How does a small helical protein hold on to a surface built largely from loops, where aromatic rings lie among polar groups and a positive charge? Any contact there has to compete with water. That is the problem posed by our target, a GUN4-like domain-containing protein from an unclassified Nostoc.

Here is the target: MLNISNYQTVSTIDYTNLRGLLAKGKWQSADRETWELMSQALAKPRGSYIFSSDVEKIPCPDLQTIDHLWVNSSHGRFGFSVQTLIYKNVNGDYGIFCNQVGWYIYNYTSANSEFDFSLKAPIGHLPSRIWIGGSQPWRYPNALAIKLAACSIS

And here is our starting minibinder, 88 residues long: MKKVLEFLDMMEKNQPRALKQIAEGPGLKEPMKNLKADNKETFNLLRKQAKDHPEVRKRVDELDKFLDKQANETYEKGMKELKEKEKQ

The predicted pose of the binder on its target:
């Protein structure tokens, strides 16, 4: 387990709660907490949705920390870097990406009913897209892939 | 043209959720501006793809108008609710 106190060189955001939730396998709560922490990193009000255009503004240290916590806690199953690798492997095809990570492309019911918050979910299923704003969710994995590359997160 | 029709379907079905997000979240003006800008960009691309298909182009134009009206109605309702809260 990473010692987060040794890792906090440039971030003022407290990741203790996210780390605890992930360690306990509380995937849905961790997904919500990830949204809250990303909002804080963007200096947006609590409860703000994150638009794909906001993704480029996320500080690299915060994005790296969130990704490491998800990847480590899920033994490589979940995390932004896992999703981005899948997205690249399908050449940026949103439909194929969604099929592989288990996201609905044509059935927009309740956001929480779209997702499996367990380790039985497909690889790359979490973090979810629930908290991504706007009417065009296909913009998000593209923006995320560009940002992770700019941050050298793999 | 199948891909264009699929994008139209996704936009139509996803916009009510996006508008609910805006109505329930902080702020109104900036999120609505972002939604409208994204819609404008996408519809312009879909028009290009459908340029040689008049019936598909007509559907692109009709959905563009419908979604813009839907967004404007949500914006007007949100502005009215904000003004009413300020009076209380």
């Amino acid at each position: 387990m990473l010692n987060i106190s040794n890792y906090q060189t440039v971030s003022t955001i407290d990741y203790t709660n996210l780390r605890g939730l992930l360690a306990k396998g509380k995937w849905q709560s961790a997904d919500r907490e990830t949204w809250e922490l990303m909002s804080q990193a963007l200096a947006k009000p609590r409860g703000s949705y994150i638009f794909s255009s906001d993704v480029e503004k996320i500080p690299c240290p915060d994005l790296q920390t969130i990704d490491h916590l998800w990847v480590n806690s899920s033994h490589g199953r979940f995390g932004f870097s896992v999703q981005t690798l899948i997205y690249k492997n399908v050449n940026g095809d949103y439909g194929i990406f969604c099929n592989q990570v288990g996201w609905y492309i044509y059935n927009y019911t309740s956001a929480n009913s779209e997702f499996d918050f367990s380790l039985k979910a497909p690889i790359g299923h979490l973090p979810s897209r629930i908290w991504i704003g706007g009417s065009q969710p296909w913009r998000y994995p593209n923006a995320l892939a560009i940002k992770l590359a700019a941050c050298s997160i793999s | 043209m199948k891909k264009v029709l699929e994008f139209l379907d996704m936009m139509e079905k996803n916009q009510p959720r996006a508008l609910k997000q805006i109505a329930e979240g902080p702020g109104l003006k900036e999120p609505m501006k972002n939604l409208k800008a994204d819609n404008k960009e996408t519809f312009n691309l879909l028009r290009k793809q459908a340029k040689d298909h008049p019936e598909v182009r007509k559907r692109v134009d009709e959905l563009d108008k419908f979604l813009d009206k839907q967004a404007n109605e949500t914006y007007e309702k949100g502005m009215k609710e904000l003004k009413e809260k300020e009076k209380q």

Every structure and outcome we discuss is a computational prediction, and none comes from an assay. Each candidate is made from the best design so far, the template, and is compared with it. Substituted residues always belong to the binder.

## Candidate 1: V4I/N14H

We begin in the binder's first helix, where Val4 has no steady contact and Asn14 rests against target Ser135 and Pro137. As a result of V4I/N14H, much predicted affinity is lost. No reliable bound structure emerges, so we cannot say which substitution is responsible.

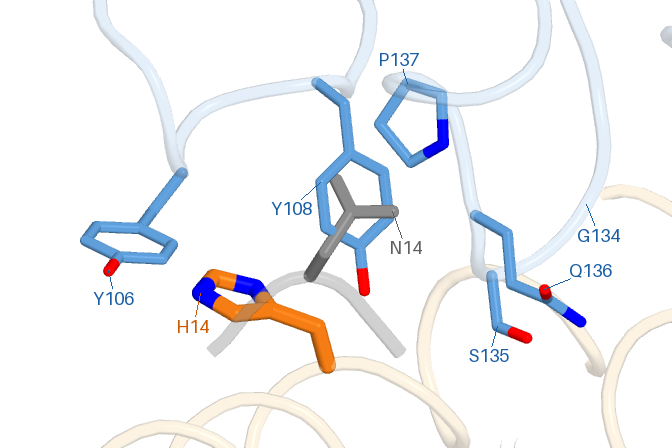
N14H is shown near target Ser135 and Pro137, with the old side chain gray, the new one orange and target residues blue. Dashes in these pictures mark polar contacts in a single prediction; the discussion ignores those that don't recur across predictions.

## Candidate 2: Q21M/E41R

Gln21 touches target Tyr49 and hydrogen-bonds to the target backbone at Ile130. Glu41, in the second helix, forms a salt bridge with target Arg139. Introduced into the binder, Q21M/E41R lowers the computed affinity. Met21 meets target Tyr49, Trp131 and Gly133, but Arg41 puts a positive charge beside Arg139. Trading attraction for repulsion is the likely cost.

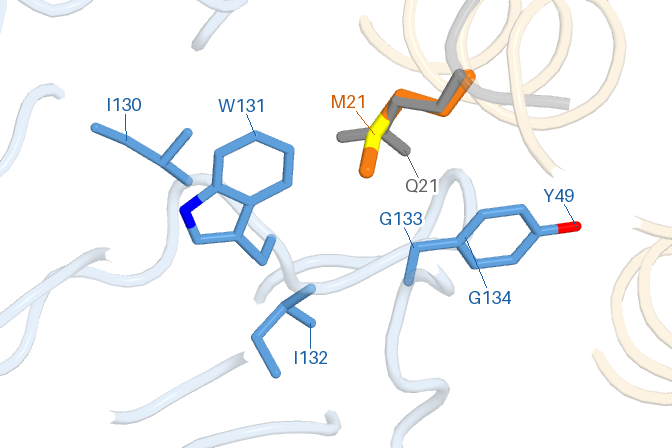
Q21M is shown with target Tyr49, Ile130 and Trp131.

## Candidate 3: E6M/E41L

Now we replace Glu6, which grazes target Tyr106, along with the bridging Glu41. We flag this pair as probably looser than the template in the model. Neither new side chain finds a steady partner, and binder Ala18 leaves target Ser135. Both candidates that remove Glu41 suffer, suggesting that its salt bridge matters.

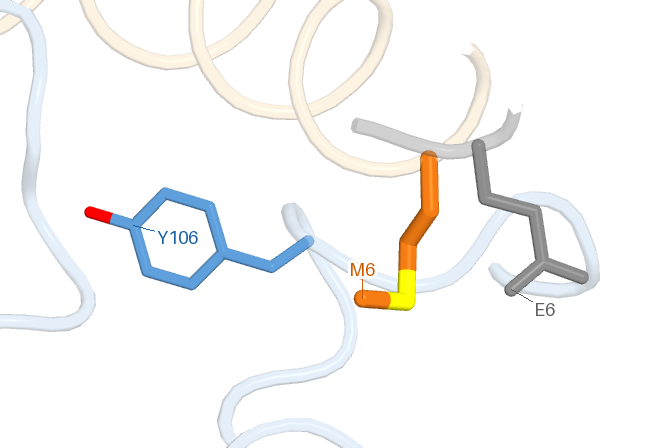
E6M is shown with target Tyr106.

## Candidate 4: K13A/P31N

Lys13 only brushes target Tyr106 and Tyr108, while Pro31, in the second helix, sits against target Phe51. In the K13A/P31N variant, the predicted interaction is strengthened, and this becomes our template. Ala13 settles on Tyr106, and Asn31 keeps the Phe51 contact. A short, helix-favoring alanine may fit the ring better than a flexible lysine, though either substitution could supply the gain.

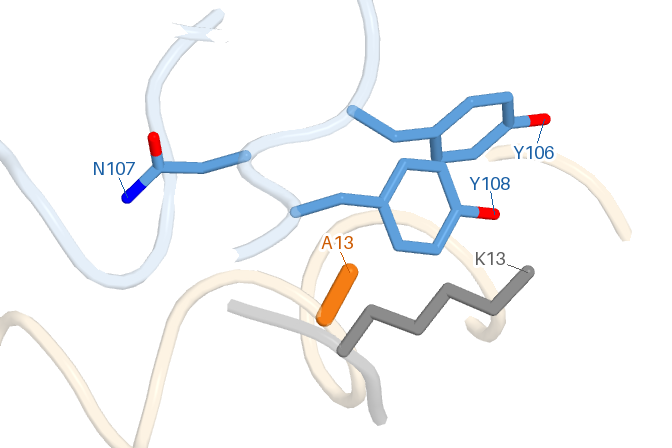
K13A is shown with target Tyr106, Asn107 and Tyr108.

## Candidate 5: N14F/D68E

We return to Asn14, against target Ser135 and Pro137, and also change Asp68, a third-helix residue without a steady contact. Set against the template, N14F/D68E roughly matches it in predicted affinity and is not kept. Phe14 adds target Tyr108 to the old partners, and binder Gln15 reaches Ser135. Extra contacts need not bring a benefit.

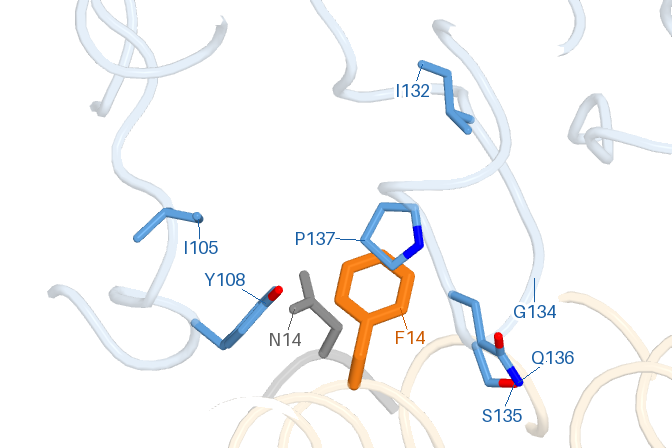
N14F is shown with target Tyr108, Ser135 and Pro137.

## Candidate 6: N14H

Here Asn14, on target Ser135 and Pro137, changes alone. With N14H, computed affinity is essentially neither gained nor lost, and the template stays. His14 keeps both partners. That casts suspicion on V4I in our first candidate, although the template has since changed.

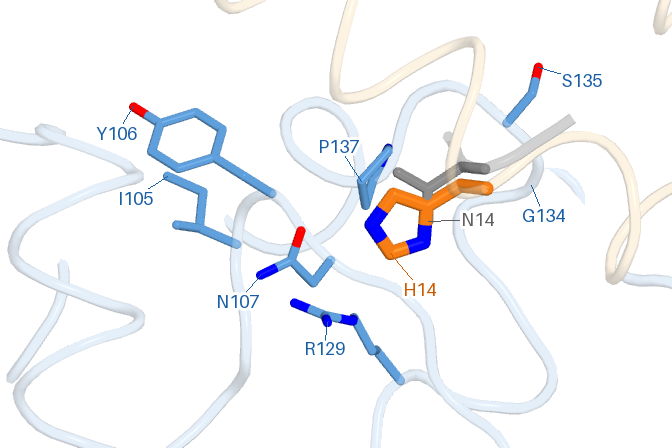
N14H is shown with target Asn107, Ser135 and Pro137.

## Candidate 7: A13V/D38P

Ala13 lies on target Tyr106. Asp38, in the second helix, pairs with target Arg139 and makes a backbone hydrogen bond to target Gln136. Introduced together, A13V/D38P severely compromises predicted affinity, leaving no dependable pose. Proline removes the charge and may distort the helix, though the valine could contribute.

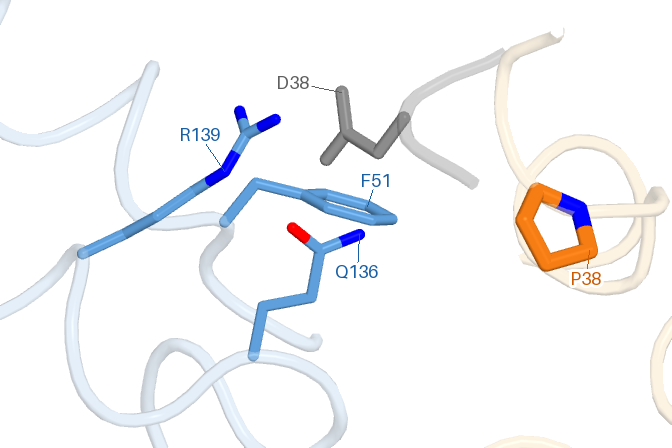
D38P is laid onto the template's pose, with target Phe51, Gln136 and Arg139.

## Candidate 8: M10K/N14P

Met10 nestles among target Tyr94, Ile105, Tyr106 and Trp138, and Asn14 sits a turn away on target Ser135 and Pro137. The prediction flags M10K/N14P as probably far looser than the template. The binder cannot be placed with confidence. A charge in a greasy pocket and a proline within a helix are both plausible causes.

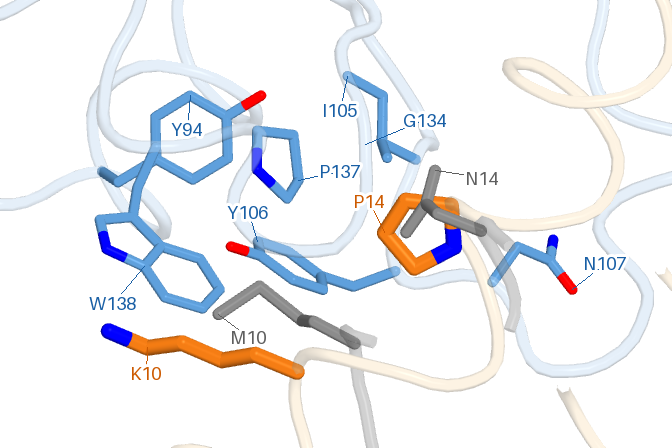
M10K/N14P is shown with target Tyr94, Ile105, Pro137 and Trp138.

## Candidate 9: M11H/A18S

Along the first helix, Met11 leans on target Gln136 and Trp138, and Ala18 on target Gly134 and Ser135. In the M11H/A18S variant, the modelled interaction is greatly weakened, with no convincing bound arrangement. Both substitutions add polarity, which may make these surfaces costlier to bury.

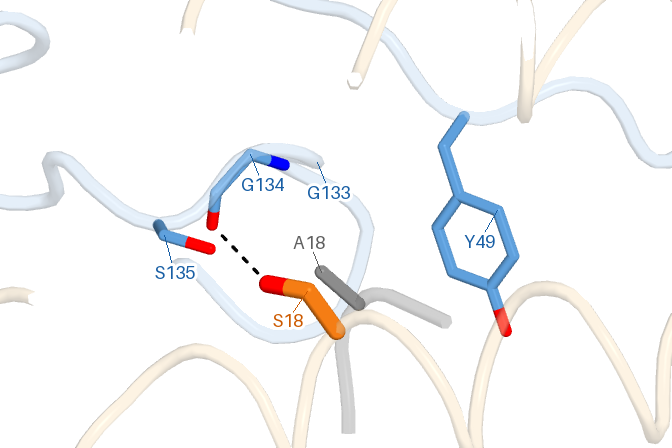
A18S is shown with target Tyr49, Gly134 and Ser135.

## Candidate 10: R17H/I22K

Arg17 hydrogen-bonds to target Asn107, and Ile22 rests on target Tyr49. In predicted binding, R17H/I22K falls far short of the template. His17 hydrogen-bonds to target Tyr108 and touches target Ser110, but Lys22 has no steady partner, and binder Ala18, Pro26 and Thr42 also shed contacts. Losing the nonpolar isoleucine may unsettle the wider interface.

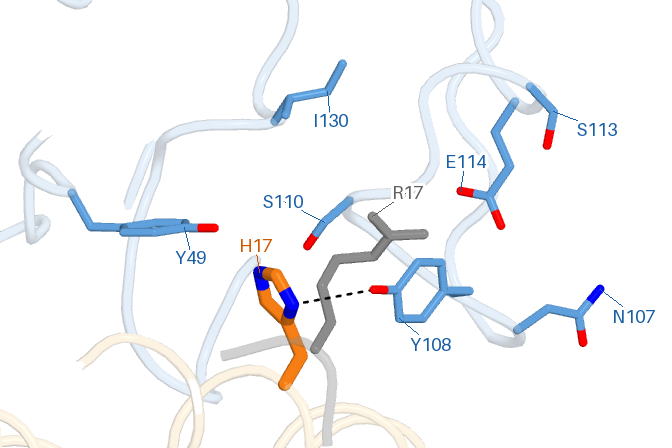
R17H is shown with target Asn107, Tyr108 and Ser110.

## Candidate 11: N31L/N34Y

Asn31 and Asn34, on the second helix, both meet target Phe51. As a result of N31L/N34Y, expected affinity drops sharply. There is no trustworthy pose to inspect, but the larger side chains may crowd the ring.

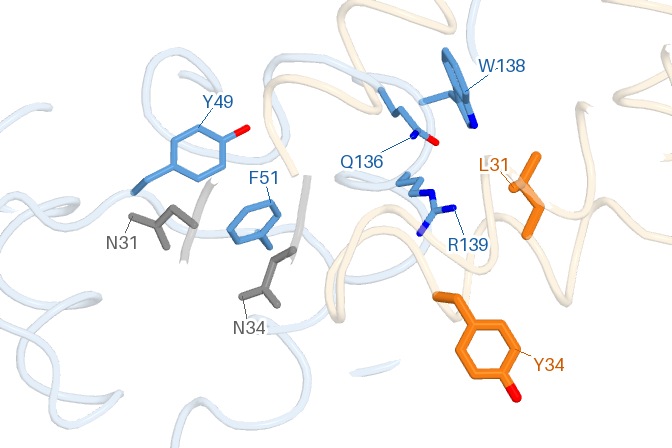
N31L/N34Y is laid onto the template's pose, with target Tyr49, Phe51 and Arg139.

## Candidate 12: M10E/A13V

We revisit Met10, in its largely aromatic pocket, and Ala13, on target Tyr106. Introduced into the binder, M10E/A13V gives a lower predicted affinity. Glu10 retains some packing, hydrogen-bonds to target Tyr94 and pairs with target Arg129. Val13 moves to target Tyr108, and binder Lys3 bridges to target Asp93. These polar gains may not repay burying a charge and losing both positions' contact with Tyr106.

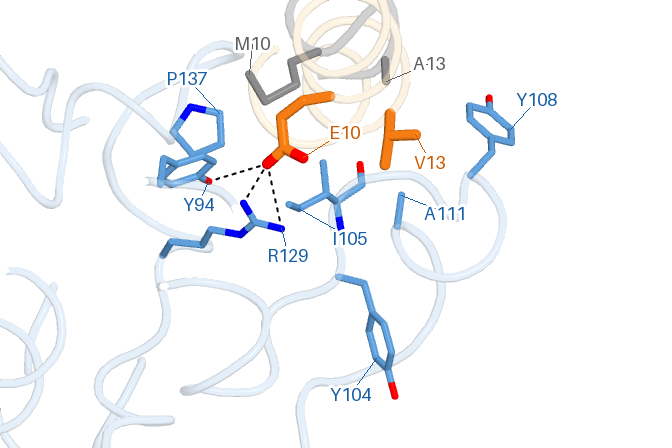
M10E/A13V is shown with target Tyr94, Tyr108 and Arg129.

## Candidate 13: M11Q

Met11, against target Gln136 and Trp138, now changes by itself. We flag M11Q as probably much looser than the template in the model. Gln11 keeps both partners and even hydrogen-bonds to Gln136, so the contacts alone do not explain this. A reasonable inference is that a similarly sized amide cannot replace methionine's nonpolar surface.

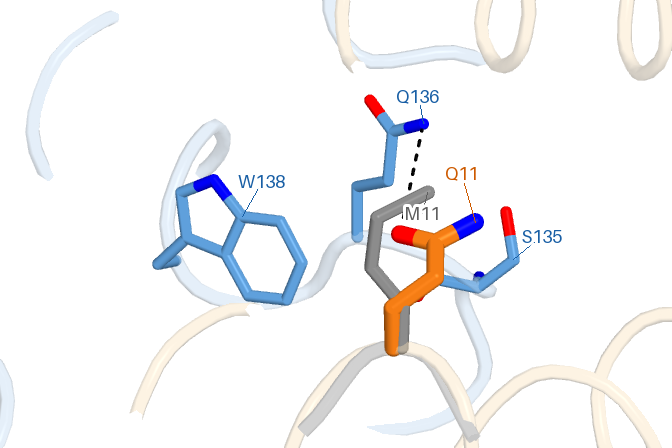
M11Q is shown with target Ser135, Gln136 and Trp138.

## Candidate 14: E6K/F7R

Early in the first helix, Glu6 skims target Tyr106, and Phe7 lies on target Trp138. In the E6K/F7R variant, the computed interaction is stronger, and we carry both substitutions forward. Lys6 remains marginal, and Arg7 still meets Trp138. Arginine may offer a cation–π interaction with that ring, but we cannot separate this from the charge reversal next door.

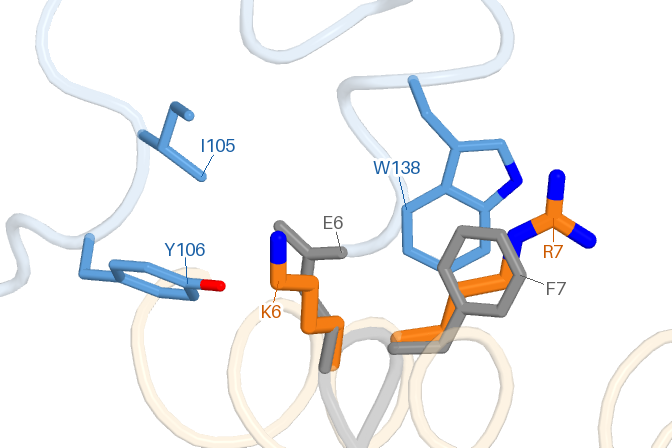
E6K/F7R is shown with target Ile105, Tyr106 and Trp138.

## Candidate 15: Q21M

Gln21 still touches target Tyr49 and bonds to the target's Ile130 backbone. On its own, Q21M outperforms the template in predicted affinity and replaces it. Met21 gives up the hydrogen bond and lodges among target Trp35, Tyr49 and Trp131, whose rings probably suit a flexible, nonpolar chain. This points to E41R as the burden in our second candidate, albeit on an earlier template.

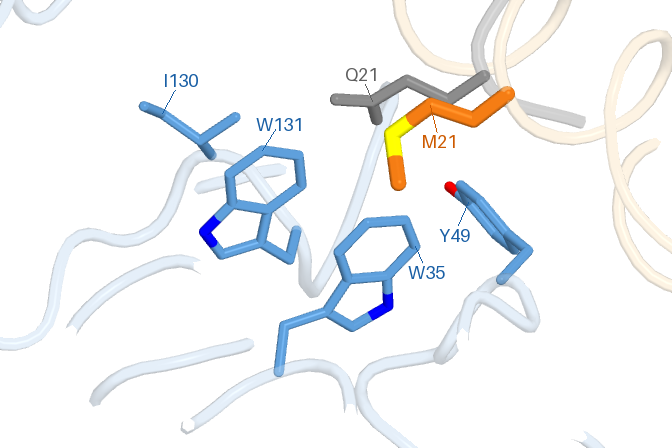
Q21M is shown with target Trp35, Tyr49 and Trp131.

## Candidate 16: N31M/N39R

On the second helix, Asn31 contacts target Phe51, and Asn39 hydrogen-bonds to target Gln136. With N31M/N39R, a great deal of modelled affinity is lost. Met31 shifts to target Tyr49, Arg39 scarcely reaches Gln136, and binder Asn14 leaves target Ser135. Longer side chains may spoil a fit that relies on compact amides.

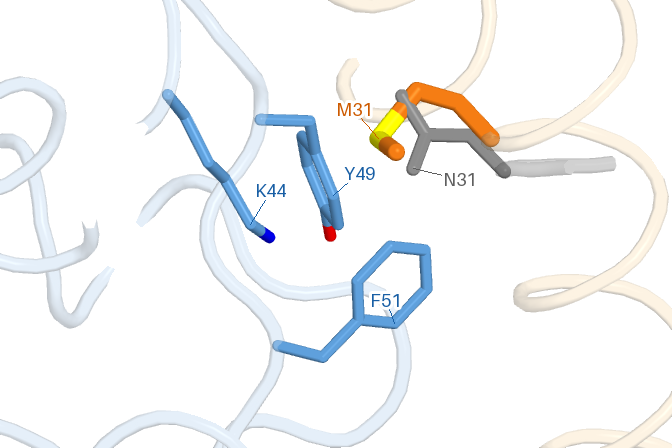
N31M is shown with target Lys44, Tyr49 and Phe51.

## Candidate 17: R17K/L35D

In this template, Arg17 lightly touches target Tyr108 and Ile130, and Leu35 presses on target Phe51. Introduced together, R17K/L35D compromises predicted affinity. Lys17 bonds to the Tyr108 backbone, while Asp35 turns toward target Gly134 and Ser135, hydrogen-bonding to the latter. Despite some new packing elsewhere, binder Ala18 and Ile22 leave target Tyr49, and binder Asn34 leaves Phe51. The new bonds apparently do not compensate.

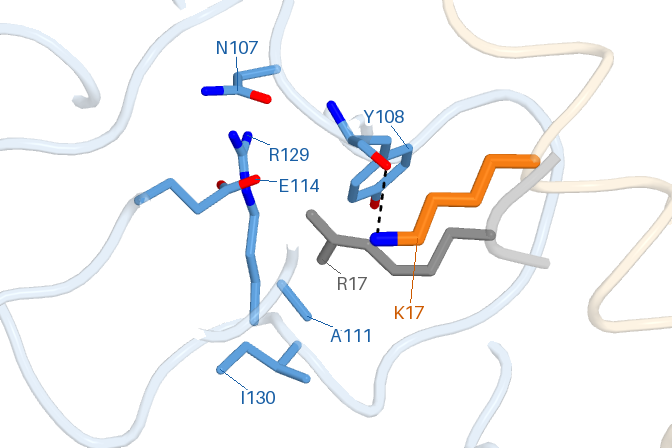
R17K is shown with target Asn107, Tyr108 and Ile130.

## What this target asks of a binder

The best design is candidate 15, carrying E6K/F7R/K13A/Q21M/P31N, and it is predicted to bind far better than the start.

Its sequence is: MKKVLKRLDMMEANQPRALKMIAEGPGLKENMKNLKADNKETFNLLRKQAKDHPEVRKRVDELDKFLDKQANETYEKGMKELKEKEKQ

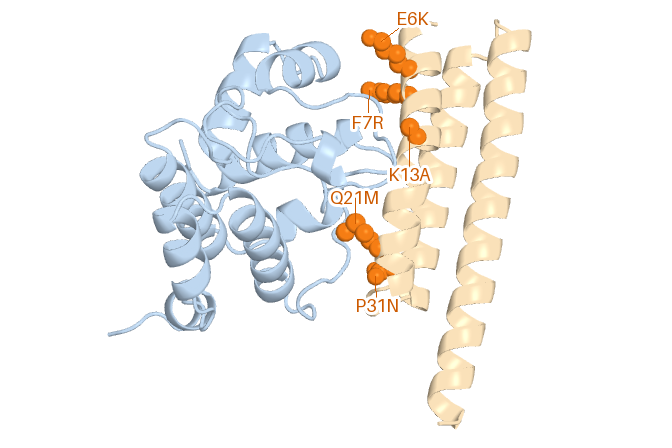
The final complex shows the target in pale blue and the binder in pale orange, with side chains that differ from the start as orange spheres.

The predictions favor a first helix that covers the target's aromatic rings with nonpolar side chains: Met10 against target Tyr94, Tyr106 and Trp138, Met11 on Trp138, Met21 among target Trp35, Tyr49 and Trp131, and Ala18 and Ile22 on Tyr49. Single substitutions support Met11 and Met21 most directly. Binder Lys6 with Arg7, and Ala13 with Asn31, are favored as pairs, while position 14 can accommodate asparagine, histidine or phenylalanine.

On the second helix, they favor compact Asn31 and Asn34 with nonpolar Leu35 around target Phe51, hydrogen bonds from Asn39 and Thr42 to target Gln136, and acidic residues near target Arg139. Binder Asp38 makes that salt bridge in the final model, and Glu41, which made it at the start, seems worth keeping.

They argue against helix prolines at binder positions 14 and 38, polar replacements for the packed methionines, extra bulk around target Phe51, and positive charge beside target Arg139. At this site, a new hydrogen bond is generally predicted to be a poor trade for nonpolar packing.